Researcher: The target is the toxin CcdB from Alphaproteobacteria, possibly one domain of it: MAVFSVHRIRQTAQRVVVLQYPGLDTGPALMVAPLYPAEAKLELEVVTPRVEIGGEAFLVATHLMAAVHRGDLGAAETSLAAYEYPIAKAINRLFFGI

The starting binder is an antibody Fv: VH: DVKLVESGGGLVKLGGSLKLSCAASGFTFSDYYMSWVRQTPEKRLELVATIDLDGSETYHPDTMKGRFTISRDNAKNTLYLQMSSLKSEDTALYYCARLARDYPSTYDYWGQGTTLTVSS VL: DVVMTQTPLSLPVSLGDPASISCRSSQSVVDLFGFTYLHWYLQKPGQSPKLLIYKVDNRASGVPDKFSGSGSGTDFTLKISRVEAEDQGVYFCSQGLKLLATFGGGTKLEIK

Where is the site?

Modeller: Numbering sequentially along each chain, it spans the target's R8 to V16, a hydrophobic patch including P34, Y36 and L64, and nearby E39 and K41. All structures and changes in binding here are computed, not measured. Each variant is compared with its parent, the best design so far.

Researcher: The first variant has three VL mutations: Y to S at position 54, N to E at position 58, and L to I at position 99. What happens?

Modeller: Y54 grazes target E39, N58 hydrogen-bonds to K41, and L99 lies against Q11, T12 and A13, pairing backbones with Q11. Predicted affinity decreases sharply. No reliable pose emerges, so the loss cannot be pinned on one mutation.

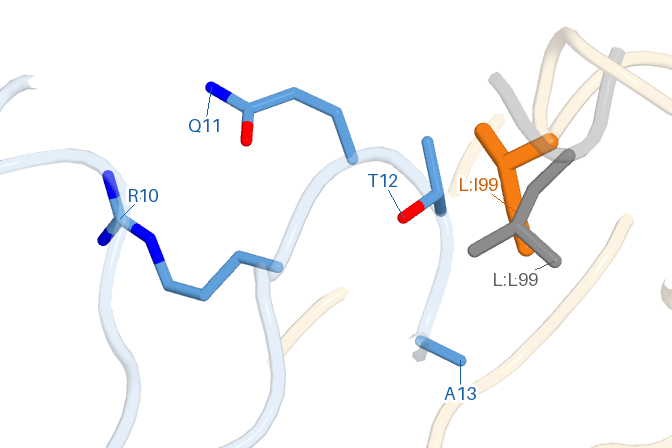
VL L to I at position 99 is overlaid on the parent's pose near target R10 to A13, with the old side chain gray, the new orange and target residues blue. Throughout, dashed lines are the polar contacts of just the one model drawn; a bond that most other predictions lack is treated as absent in the text.

Researcher: What about VL F to M at position 33?

Modeller: F33 nestles among target I9, Q14, V16, P34, L64 and A66. Methionine is predicted to be strongly deleterious, leaving the binding mode uncertain. A flexible chain probably cannot fill this patch as the flat ring does.

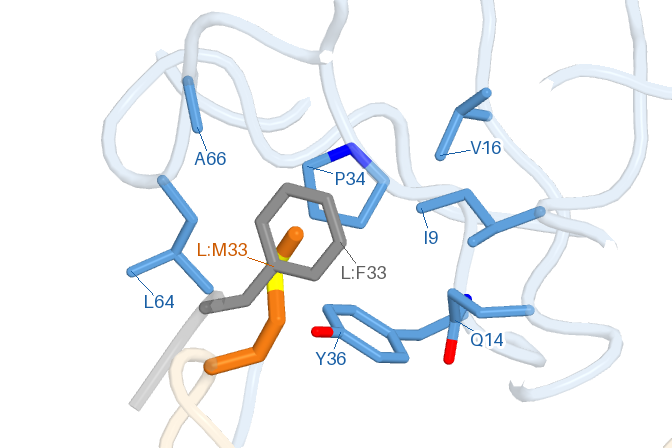
VL F to M at position 33 is shown with target I9, V16, P34 and L64.

Researcher: And next door, VL L to I at position 32?

Modeller: L32 rests on target A66. The variant outperforms the parent in silico and replaces it. Isoleucine only brushes I9 and V68, so the contacts don't explain the gain.

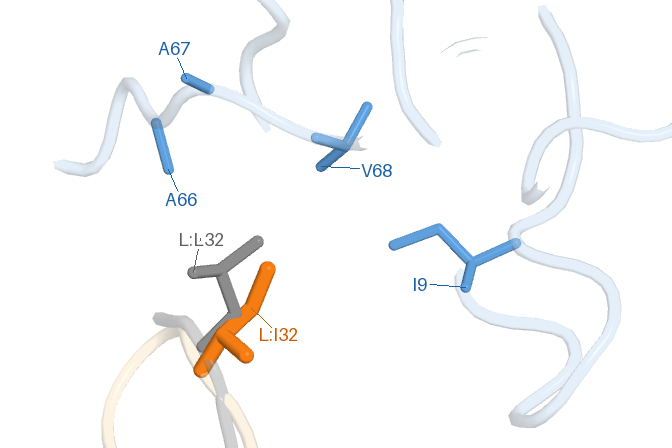
VL L to I at position 32 is shown near target I9, A66 and V68.

Researcher: How does VH R to T at position 101 fare?

Modeller: R101 forms a salt bridge with target E56 but sits near the positive R15. Predicted affinity decreases. Threonine hardly reaches R8 and R15, and VH D102 loses contact with target F58. The bridge seems to be lost without compensation.

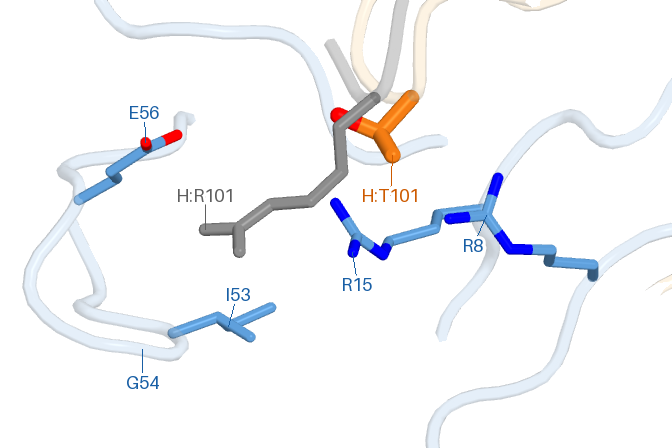
VH R to T at position 101 is shown with target R8, R15 and E56.

Researcher: Take VH D to S at position 102, with VL I to D at position 32 and L to N at position 97.

Modeller: D102 lies against target P37 and F58, near the negative E56. I32 skims I9 and V68, and L97 skims Q11 and T12. The variant badly underperforms in silico and has no dependable pose. Charge beside hydrophobic residues may contribute, but no mutation is isolated.

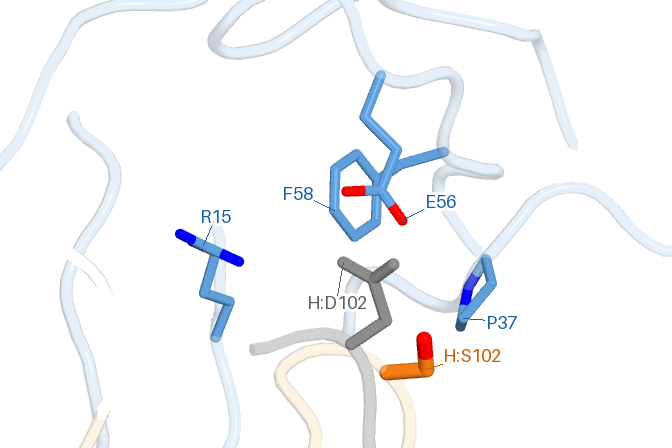
VH D to S at position 102 is shown with target R15, P37, E56 and F58.

Researcher: What does VL Y to Q at position 37 do?

Modeller: Y37 hydrogen-bonds to target Q14. Predicted affinity increases, and the mutation is kept. Glutamine makes no lasting target contact, so that bond appears dispensable, though the gain is unexplained.

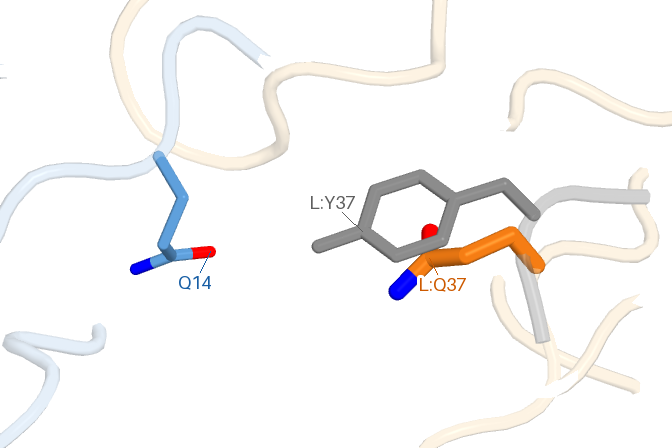
VL Y to Q at position 37 is shown beside target Q14.

Researcher: And VH E to D at position 57?

Modeller: E57 lies along target R10 and forms a salt bridge with it. The mutation is predicted to be neutral, so the parent stays. Aspartate retains the bridge, suggesting charge matters more than length.

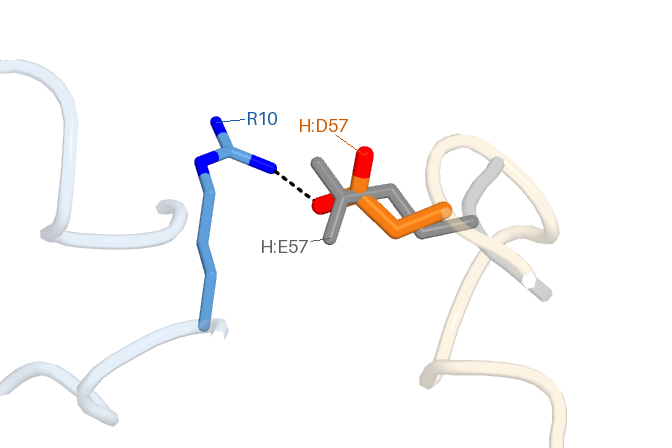
VH E to D at position 57 is shown beside target R10.

Researcher: VH L to A at position 53?

Modeller: L53 lightly touches target R8 and E77. Predicted affinity is essentially unchanged, and leucine stays. Alanine has no steady contact, while VH Y59 gains packing against target R10. The leucine probably contributes little.

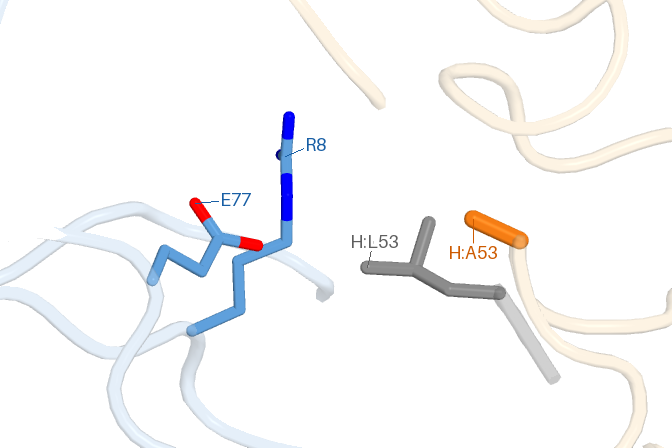
VH L to A at position 53 is shown with target R8 and E77.

Researcher: Now combine VH E to K at position 57, VH D to L at position 102, and VL F to W at position 33.

Modeller: In this parent, E57 pairs with target R10, D102 pairs with R15 and touches P37 and F58, and F33 fills the hydrophobic patch. The combination is predicted to be strongly deleterious. All three new residues still pack against the target, and hydrogen bonds appear, including one from W33 to target L64's backbone. However, both salt bridges vanish, which may outweigh those gains.

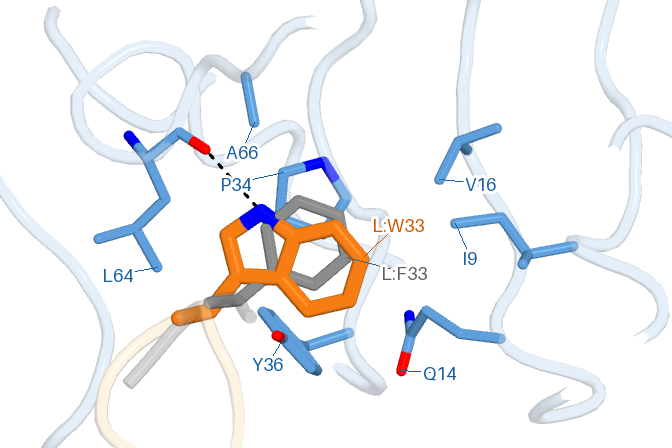
VL F to W at position 33 is shown among target I9, Q14, V16, P34 and L64.

Researcher: What about VH P to F at position 104?

Modeller: P104 sits against target A13. This variant underperforms in silico. Phenylalanine leaves A13 and only grazes P37, while VH D102 loses target F58. Proline's rigidity may help shape CDR-H3.

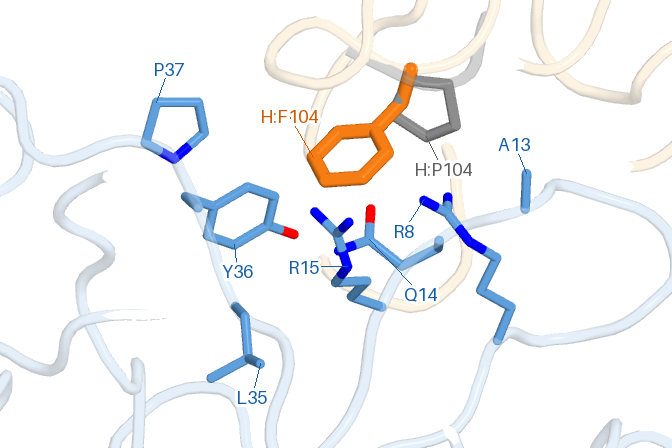
VH P to F at position 104 is shown near target A13, R15 and P37.

Researcher: And VH R to W at position 101, VH P to T at position 104, and VL F to V at position 33?

Modeller: Here R101 leans on target R15 near R8, both like charges, while P104 meets A13 and F33 occupies its patch. Predicted affinity decreases steeply, with no trustworthy pose. Losing the proline and the aromatic ring plausibly hurts, as the single mutations suggest.

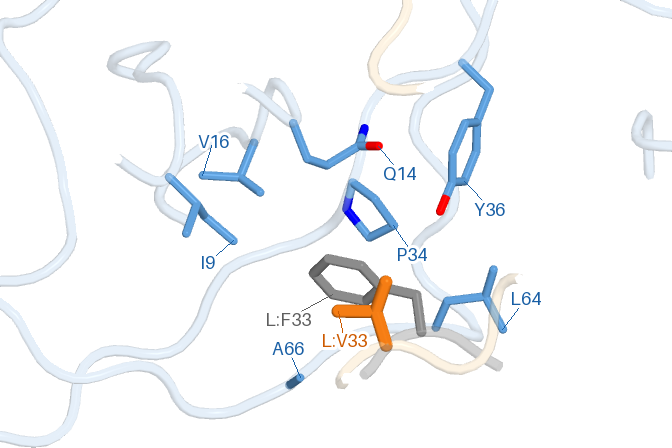
VL F to V at position 33 is overlaid on the parent's pose among target I9, V16, P34 and L64.

Researcher: How about VH D to N at position 52, VH R to S at position 101, and VL G to M at position 96?

Modeller: Only R101 steadily contacts the target, beside R8 and R15. The set is predicted to be beneficial and becomes the parent. S101 hydrogen-bonds to R15 through both backbone and side chain, while N52 and M96 make no steady contact. VL L99 gains a backbone bond to target Q11, and VH D102 loses both its F58 contact and its proximity to E56. Reduced repulsion might help, but no single mutation can be credited.

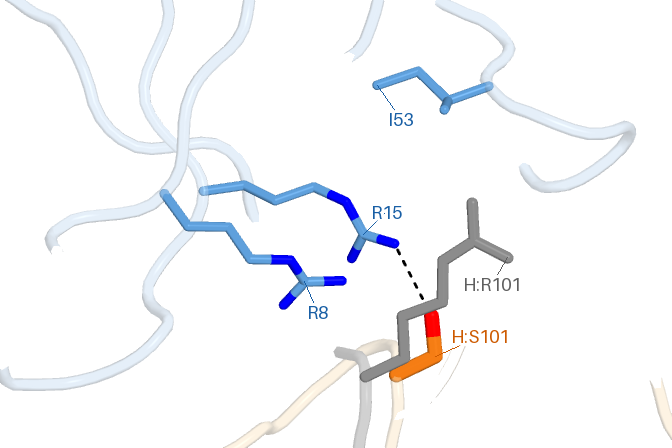
VH R to S at position 101 is shown with target R8 and R15.

Researcher: Consider three in VH: Y to I at position 33, E to R at position 57, and Y to F at position 59.

Modeller: Y33 covers target R8 and A13. E57 pairs with R10, and Y59 touches R10 and hydrogen-bonds to its backbone. The variant underperforms by a wide margin in silico. I33 and F59 make only glancing contact, and R57 puts positive charge beside R10. Repulsion, lost packing and the missing hydroxyl could all contribute.

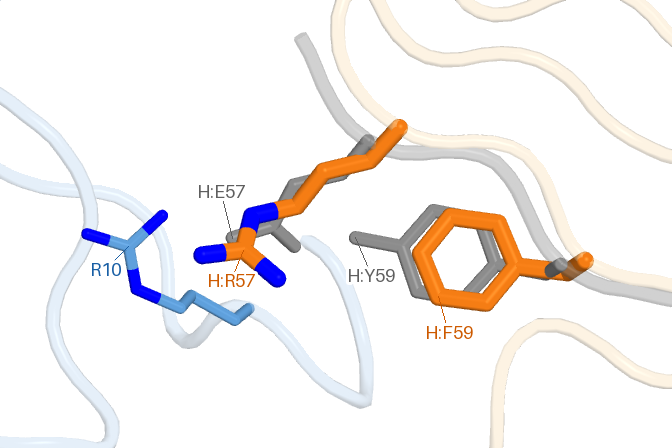
VH E to R at position 57 and Y to F at position 59 are shown with target R10.

Researcher: What of VH Y to D at position 33, VH Y to H at position 103, and VL K to H at position 98?

Modeller: Y33 rests on target R8 and A13, Y103 meets P37 and hydrogen-bonds to E39, and K98 brushes Q11 and T12. Predicted affinity decreases greatly. D33 gains a salt bridge with R8, but both histidines only skim the target. VH Y59 loses its bond to R10, and VH S101 trades its backbone bond to R15 for a bond to E56. The new contacts apparently cannot replace the tyrosines' packing and the lost bonds.

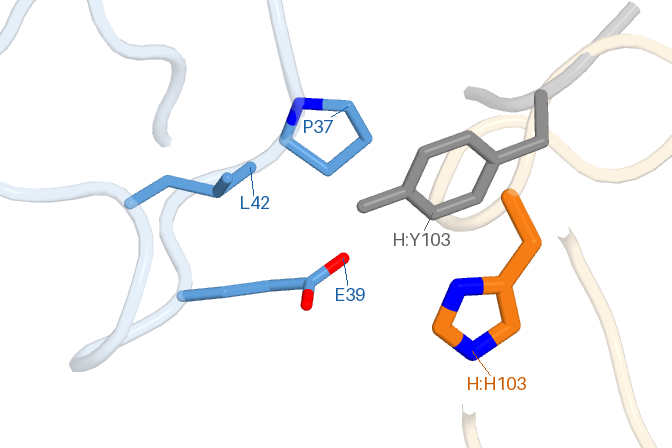
VH Y to H at position 103 is shown with target P37, E39 and L42.

Researcher: And VH S to R at position 101?

Modeller: S101 hydrogen-bonds to target R15. The reversal is predicted to be neutral, so serine stays. Arginine bridges to E56 instead, probably an even trade. The earlier gain may therefore owe more to VH N52 or VL M96 than to serine.

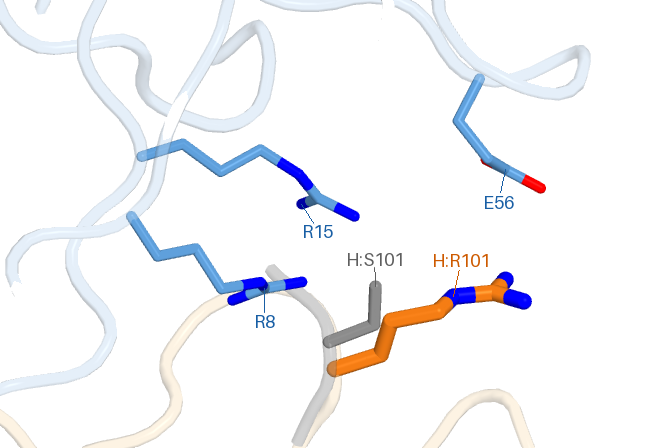
VH S to R at position 101 is shown with target R8, R15 and E56.

Researcher: Which design is best overall?

Modeller: The one carrying VH N52 and S101 with VL I32, Q37 and M96. It far outperforms the start in silico and has a confidently modelled interface: VH: DVKLVESGGGLVKLGGSLKLSCAASGFTFSDYYMSWVRQTPEKRLELVATINLDGSETYHPDTMKGRFTISRDNAKNTLYLQMSSLKSEDTALYYCARLASDYPSTYDYWGQGTTLTVSS VL: DVVMTQTPLSLPVSLGDPASISCRSSQSVVDIFGFTQLHWYLQKPGQSPKLLIYKVDNRASGVPDKFSGSGSGTDFTLKISRVEAEDQGVYFCSQMLKLLATFGGGTKLEIK

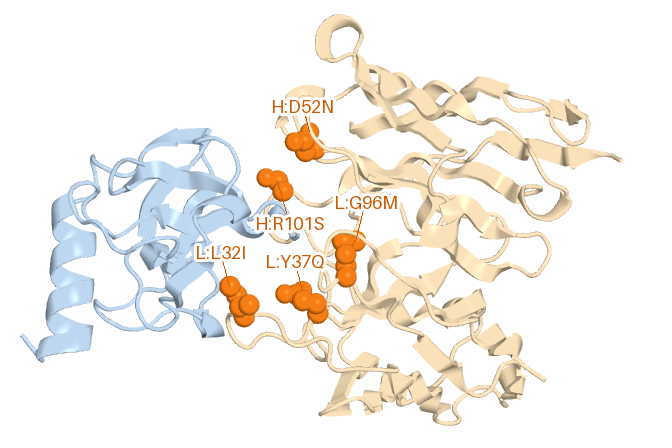
The final complex shows the target in pale blue, the binder in pale orange and mutated side chains as orange spheres.

Researcher: What does this target want from a binder?

Modeller: The predictions favor phenylalanine at VL 33 for the hydrophobic patch, proline at VH 104 against target A13, and either acid at VH 57 facing R10. VH 101 suits serine or arginine, each finding a polar partner, better than threonine.

Less directly, combined mutations support keeping tyrosines at VH 33, 59 and 103, along with VL Y54, N58 and L99. At the periphery, VL I32 and Q37 are favored despite little contact.

Avoid replacing the VL 33 ring or the VH 104 proline, and probably avoid positive charge facing target R10 or an acid beside target I9 and V68.